# Design review: an antibody Fv against the PA2567 GAF domain

## The starting interface

The starting design was an antibody Fv set mainly against loops of the GAF domain of PA2567, a cyclic di-GMP phosphodiesterase from Pseudomonas aeruginosa. All structures and binding outcomes here were computed, not measured.

Target sequence: DEVFEEILAAATSYFQTPIALISILDHQRQWFRASIGLDIRQTPRRDSFCAYAILGKGVFEVADATLDPRFRDNPYVQGEPRIRFYAGAPLATAEGLNLGSLCVIDREPRGPLAERDVAMLEHFARLVMA

Starting design: VH: QVQLQESGPGLVKPSETLSLTCTVSGFSLTSGFWHWVRQAPGKGLEWLGVIDDSGLTHYNTPFTSRLTISVDTSKNQFSLKLSSVTAADTAVYYCARSAFNVFVHWGQGTLVTVSS VL: EIVLTQSPDFQSVTPKEKVTITCRASQSVFYMLHWYQQKPDQSPKLLIKHASLLASGIPSRFSGSGSGTDFTLTINSLEAEDAATYYCQQGFTLQRTFGQGTKLEIK

Computed backbone of the complex, before any changes:
Amino acid sequence: DEVFEEILAAATSYFQTPIALISILDHQRQWFRASIGLDIRQTPRRDSFCAYAILGKGVFEVADATLDPRFRDNPYVQGEPRIRFYAGAPLATAEGLNLGSLCVIDREPRGPLAERDVAMLEHFARLVMA
Amino acid sequence: QVQLQESGPGLVKPSETLSLTCTVSGFSLTSGFWHWVRQAPGKGLEWLGVIDDSGLTHYNTPFTSRLTISVDTSKNQFSLKLSSVTAADTAVYYCARSAFNVFVHWGQGTLVTVSS
Amino acid sequence: EIVLTQSPDFQSVTPKEKVTITCRASQSVFYMLHWYQQKPDQSPKLLIKHASLLASGIPSRFSGSGSGTDFTLTINSLEAEDAATYYCQQGFTLQRTFGQGTKLEIK
């Protein structure tokens, strides 16, 4: 847990976001294996951004959740923490199975991450899996 | 409606262990972050530590060698043990619940005096 | 550890005046700065969460502002019942910290 907390602290500092999470999905839930900036341990899977982040191999980004039909009515967008920006890198096993994501979240919208920033988020995700 | 209530001895001798229990009603311990905060007479609030529903703890740095926070989910209670107490540990002790990084529920507090 | 420094430590105030209390964090806590009111022999009571969001049941004369490292609690048109000690608290890190408190008394 201390290693994960250090990785999340580094992520919030690098991206200057108030929230960073290591989330794990099962068939009904999103579990926060570690978090900074958010005192919640789990949500229903249906309320997660992470469920979309695990569908591909690259970083999943939402520039402004209030403008995205998938998320604009989400309880964490309409209520606390009032998510606007999300970027999540999948946490992939050696076998290629995506267990969840390492993500950064902001209450302010953001444009797309630059290539170096995408690479950094992917690097943090690899550190979590090591 | 969530309620937190502290209980335990109000007097503890120096060098002994201060032990308190927080009984939670109206909410399950399995969904939250549960804290101890204290306040010495005439002084400010001091955060002691937190425990989550998985039993993971984080303690304020000066207390890491003396403080133990634990949960008993069957009784919906969480507890504080502070070892090797001195007069400096005399304080009102509060239990509290946090949500979205905010202390949203507080117990009414219990005074613990450390004296011979 | 994130240190929160409040100003002033103490203020004697007249009813109906506007009162301003500040809280400065030693590093950015983003919006995760909260204000509590504590009257003698009572538990702290949440006033403002997330820098500027008024808690349920709190009169509108209370307001909060700021982000990052500099935060302000304002009481517009102070009332006698507002005599209390006020604390800021950061929730960004797991190691929560409080400011040292600001005591308001009525003249």

H: and L: mark the binder's heavy and light chains, and target residues have no prefix. Numbering runs sequentially along each chain.

The target's D39 sat at the center, forming a salt bridge with L:R96, a hydrogen bond with H:S98 and a backbone hydrogen bond with H:N101. H:F33 lay against D39 and I40, H:F100 covered L38, I40 and E80, and H:D52 paired with R41. L:F30, L:Y31, L:M32 and L:F92 gathered around P18.

## Around D39 and R41

H:F33K/H:S98H gave a far worse predicted binder than the starting baseline. The changes replaced the ring over D39 and I40 and the small hydroxyl bonded to D39. Lysine and histidine can both partner an acid, but no reliable pose emerged to show either doing so, and their effects could not be separated.

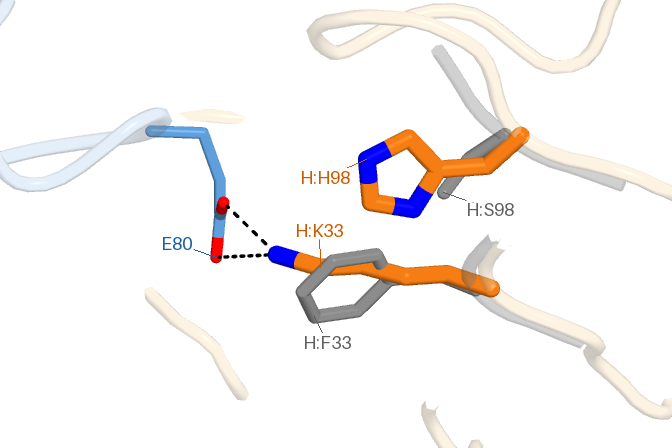
H:F33K/H:S98H with the target's E80, the old binder overlaid on the new pose (old side chains gray, new ones orange, target residues blue). Throughout, dashed lines are the polar contacts of just the one model drawn; the text counts only contacts that most of the models share.

Judged against the baseline, H:D53P sharply diminished modelled binding. The aspartate had only grazed R41, yet the variant could not be placed with confidence. Proline may have distorted CDR-H2, or the negative charge near R41 may have mattered.

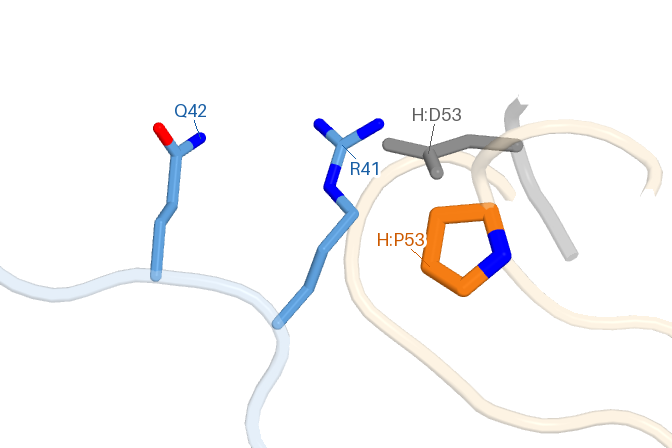
H:D53P with the target's R41 and Q42.

## Across the P18 and D39 loops

The computed effect of H:N101T/L:Y31E was strongly unfavorable for binding. H:N101 had made a backbone bond to D39, and L:Y31 had rested on P18 and R107. Glutamate is a poor substitute for a ring against proline, though the uncertain pose left either change a possible cause.

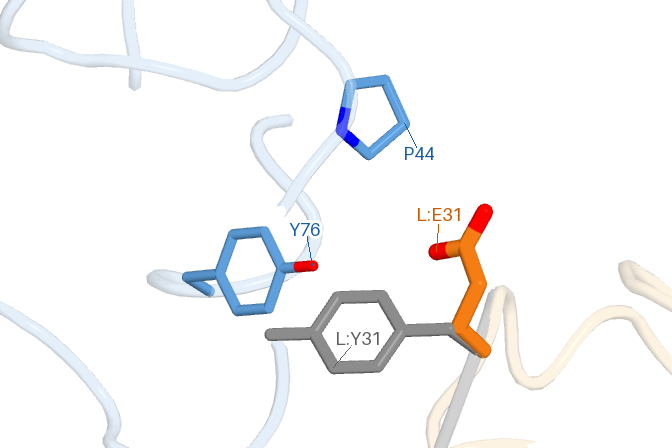
L:Y31E with the target's P44 and Y76, the old binder overlaid on the new pose.

For H:F33Q/L:F92M, the predicted result was a large loss of binding. Flexible side chains replaced two rings, one on D39 and I40, the other on T12, P18 and I36. Their flat surfaces may have helped seat the Fv, which no longer settled into a dependable position.

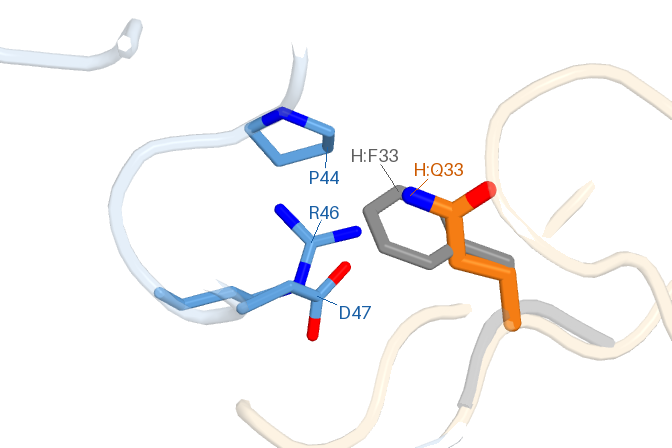
H:F33Q with the target's P44, R46 and D47, the old binder overlaid on the new pose.

Per the model, H:F33Y/L:L53F probably impaired recognition severely. It added a hydroxyl to the ring over D39 and I40, and enlarged a leucine that had just reached E80. Either could have crowded the interface, but the resulting pose was too doubtful to tell.

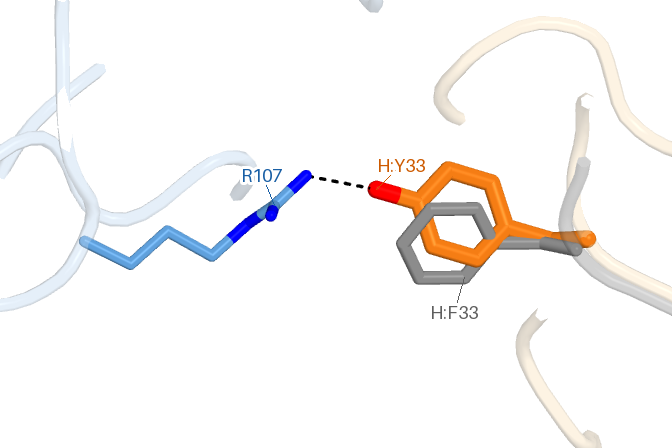
H:F33Y with the target's R107, the old binder overlaid on the new pose.

Given H:F100Y/L:M32L, the variant was expected to fall far short of the baseline in binding. The ring on L38, I40 and E80 became more polar, and the methionine on P18 and G37 gave way to a branched side chain. Conservative as both changes looked, no convincing complex remained to explain the loss.

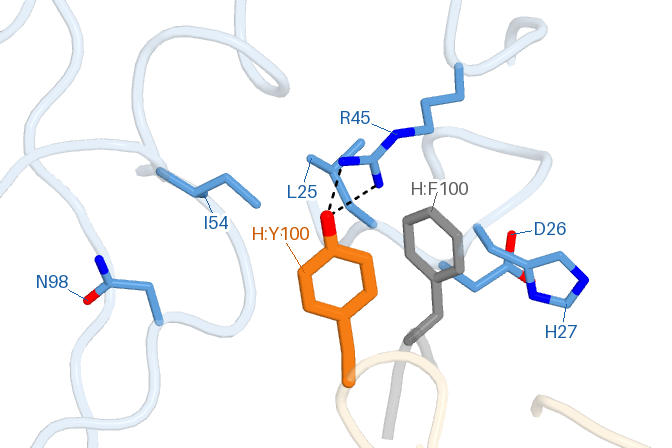
H:F100Y with the target's L25, D26, H27, R45, I54 and N98, the old binder overlaid on the new pose.

## The light chain at P18

L:F92L made a worse predicted binder. Leucine kept P18 and I36 and added a backbone-to-backbone hydrogen bond with G37, but no longer reached T12. L:M32 shifted from P18 to I19, H:N101 met G37, and L:K49 formed a salt bridge with E80. These additions apparently could not make up for thinner coverage of T12 and P18.

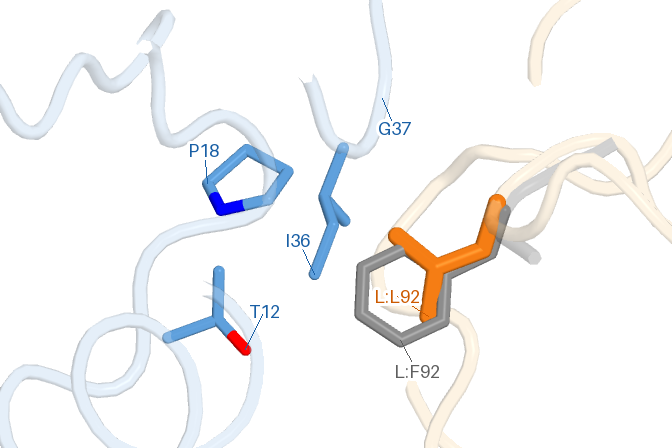
L:F92L with the target's T12, P18, I36 and G37.

Compared with the baseline, L:F30A greatly reduced computed binding. Phenylalanine had spanned Q16, T17 and P18, a stretch that a methyl group cannot cover. The pose became unreliable, suggesting that the ring helped anchor the light chain.

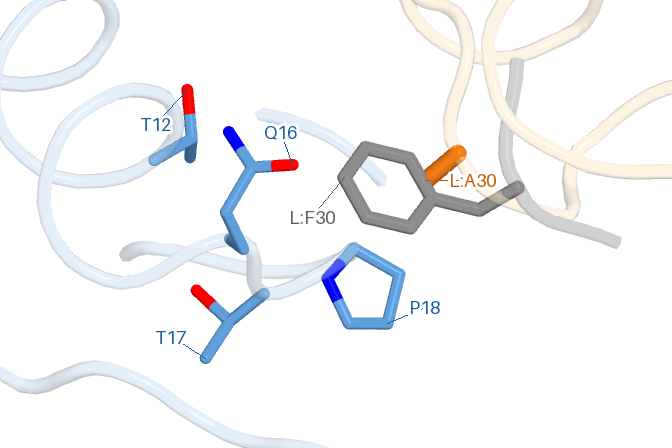
L:F30A with the target's T12, Q16, T17 and P18.

## Along L38 to R41

H:D53Y was strongly unfavorable for predicted binding. A bulky ring replaced the aspartate at the edge of R41, and the complex lost its defined placement. Since proline had also fared badly, the aspartate itself probably mattered, although its faint contact did not explain so large an effect.

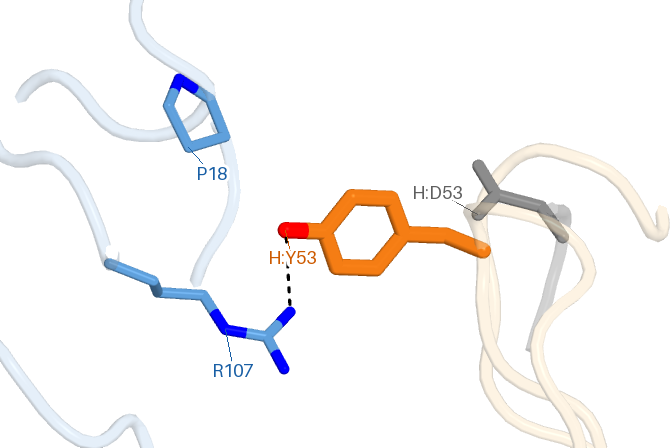
H:D53Y with the target's P18 and R107, the old binder overlaid on the new pose.

With H:F100N/L:R96M, modelled binding showed a heavy loss relative to the baseline. The variant gave up both the ring over L38, I40 and E80 and the positive charge paired with D39. Either removal could have accounted for the lack of a trustworthy pose.

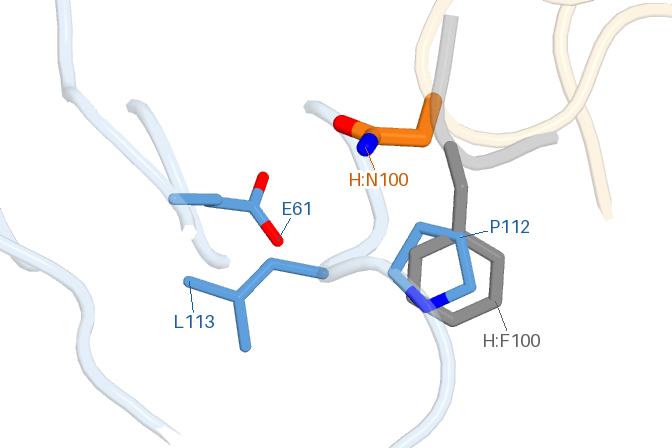
H:F100N with the target's E61, P112 and L113, the old binder overlaid on the new pose.

According to the model, H:F100W/L:L94K probably enhanced recognition, and it became the baseline. Tryptophan kept L38, I40 and E80 while extending to Y76 and P81. The lysine only brushed E5, as leucine had, and now also S35. The indole's wider reach over largely nonpolar surface seemed the likelier cause, but neither change was tried alone.

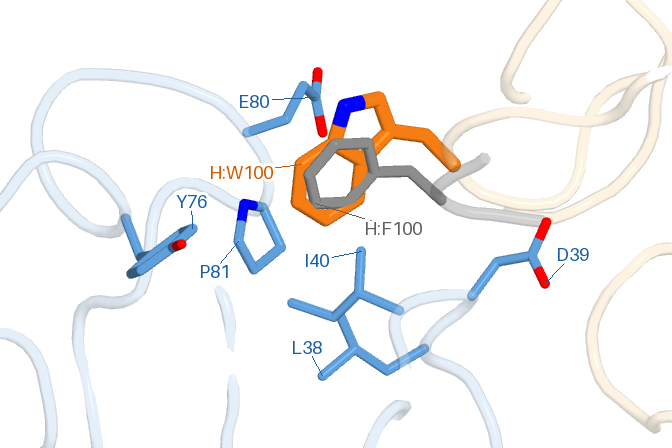
H:F100W with the target's L38, D39, I40, Y76, E80 and P81.

With H:F33W added, the variant was expected to surpass the baseline in binding, and was carried forward. Where phenylalanine had lain on D39 and I40, tryptophan lay on D39 and hydrogen-bonded to its backbone. H:S54 also came against R41. The indole plausibly suited this site by combining an aromatic face with a hydrogen-bond donor.

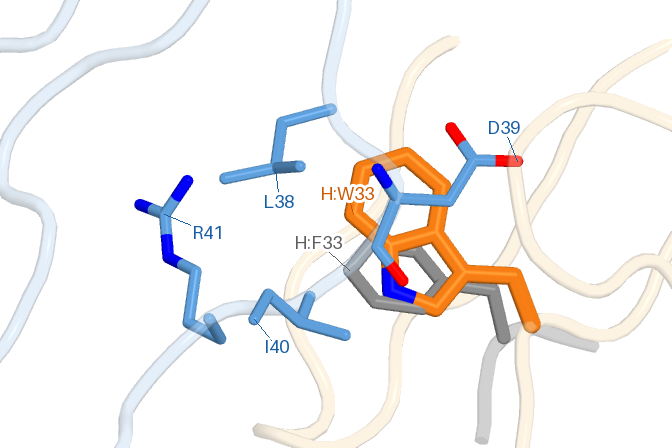
H:F33W with the target's L38, D39, I40 and R41.

## The rim

L:Q95R yielded a slightly better predicted binder and was kept. Neither glutamine nor arginine held a lasting contact with the target, and neighboring L:K94 lost a salt bridge to E5, a contact that had earlier looked marginal. The contacts did not explain the gain.

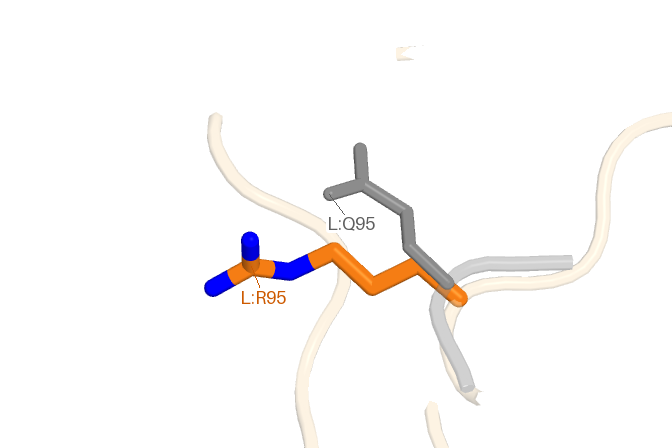
L:Q95R, with no target residue near enough to draw.

Set against that baseline, H:S54E/L:M32L left computed binding about the same and was not adopted. Glutamate stayed against R41 and added a salt bridge to R29, while leucine kept G37 but lost P18. H:N101 gained contact with L38 and hydrogen bonds to the G37 and D39 backbones, as H:W33 lost its bond to D39. Gains and losses may have cancelled.

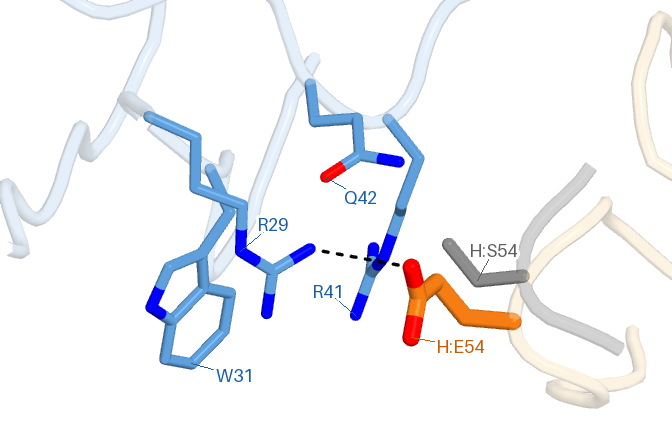
H:S54E with the target's R29, W31, R41 and Q42.

The predicted effect of H:H58K/L:L53E was slightly favorable for binding, and both changes were retained. Lysine formed a salt bridge with E5, which histidine had scarcely reached. Glutamate replaced a leucine without a stable contact and paired with R107, but also sat near the acidic E80. That repulsion may have limited the benefit, which could not be assigned to either change.

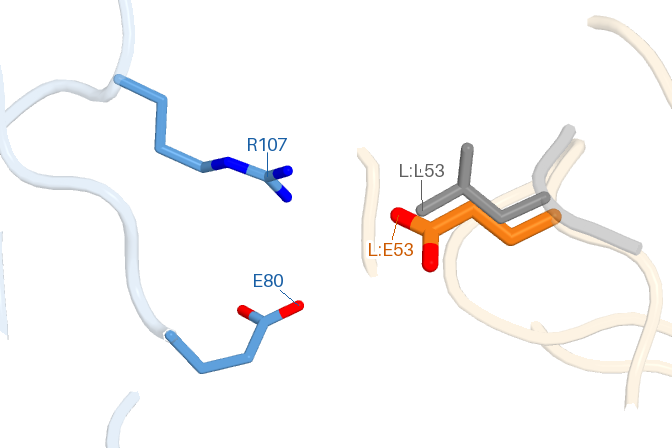
L:L53E with the target's E80 and R107.

## The whole interface

That last variant was the best overall, with far better predicted binding than the start and a confidently modelled interface. It carried H:F33W/H:H58K/H:F100W/L:L53E/L:L94K/L:Q95R.

Final design: VH: QVQLQESGPGLVKPSETLSLTCTVSGFSLTSGWWHWVRQAPGKGLEWLGVIDDSGLTKYNTPFTSRLTISVDTSKNQFSLKLSSVTAADTAVYYCARSAWNVFVHWGQGTLVTVSS VL: EIVLTQSPDFQSVTPKEKVTITCRASQSVFYMLHWYQQKPDQSPKLLIKHASELASGIPSRFSGSGSGTDFTLTINSLEAEDAATYYCQQGFTKRRTFGQGTKLEIK

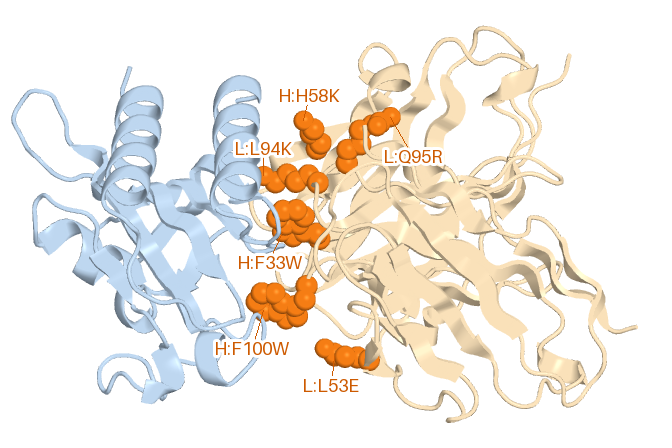
The final complex, with the target pale blue, the binder pale orange and side chains that differ from the start as orange spheres.

In this complex, H:W33 touched both D39 and I40 and kept its bond to the D39 backbone. H:L56 rested on R41, and L:K94 hydrogen-bonded to S35, though close to R41's like charge.

The predictions favored tryptophan at H:33, against D39, and, in a paired change, at H:100, across L38, I40, Y76, E80 and P81. The best design kept polar partners for D39 (L:R96, H:S98 and H:N101), none varied alone, and acids at H:52 and H:53 near R41. Around P18, phenylalanine was preferred to the smaller residues tried at L:30 and L:92, with L:Y31 and L:M32 completing the cover. At the rim, a base facing E5 and an acid facing R107 together added a little.

The predictions argued against shrinking those light-chain phenylalanines, replacing H:D53 because its contact looked minor, or assuming that an extra salt bridge would repay lost packing on P18.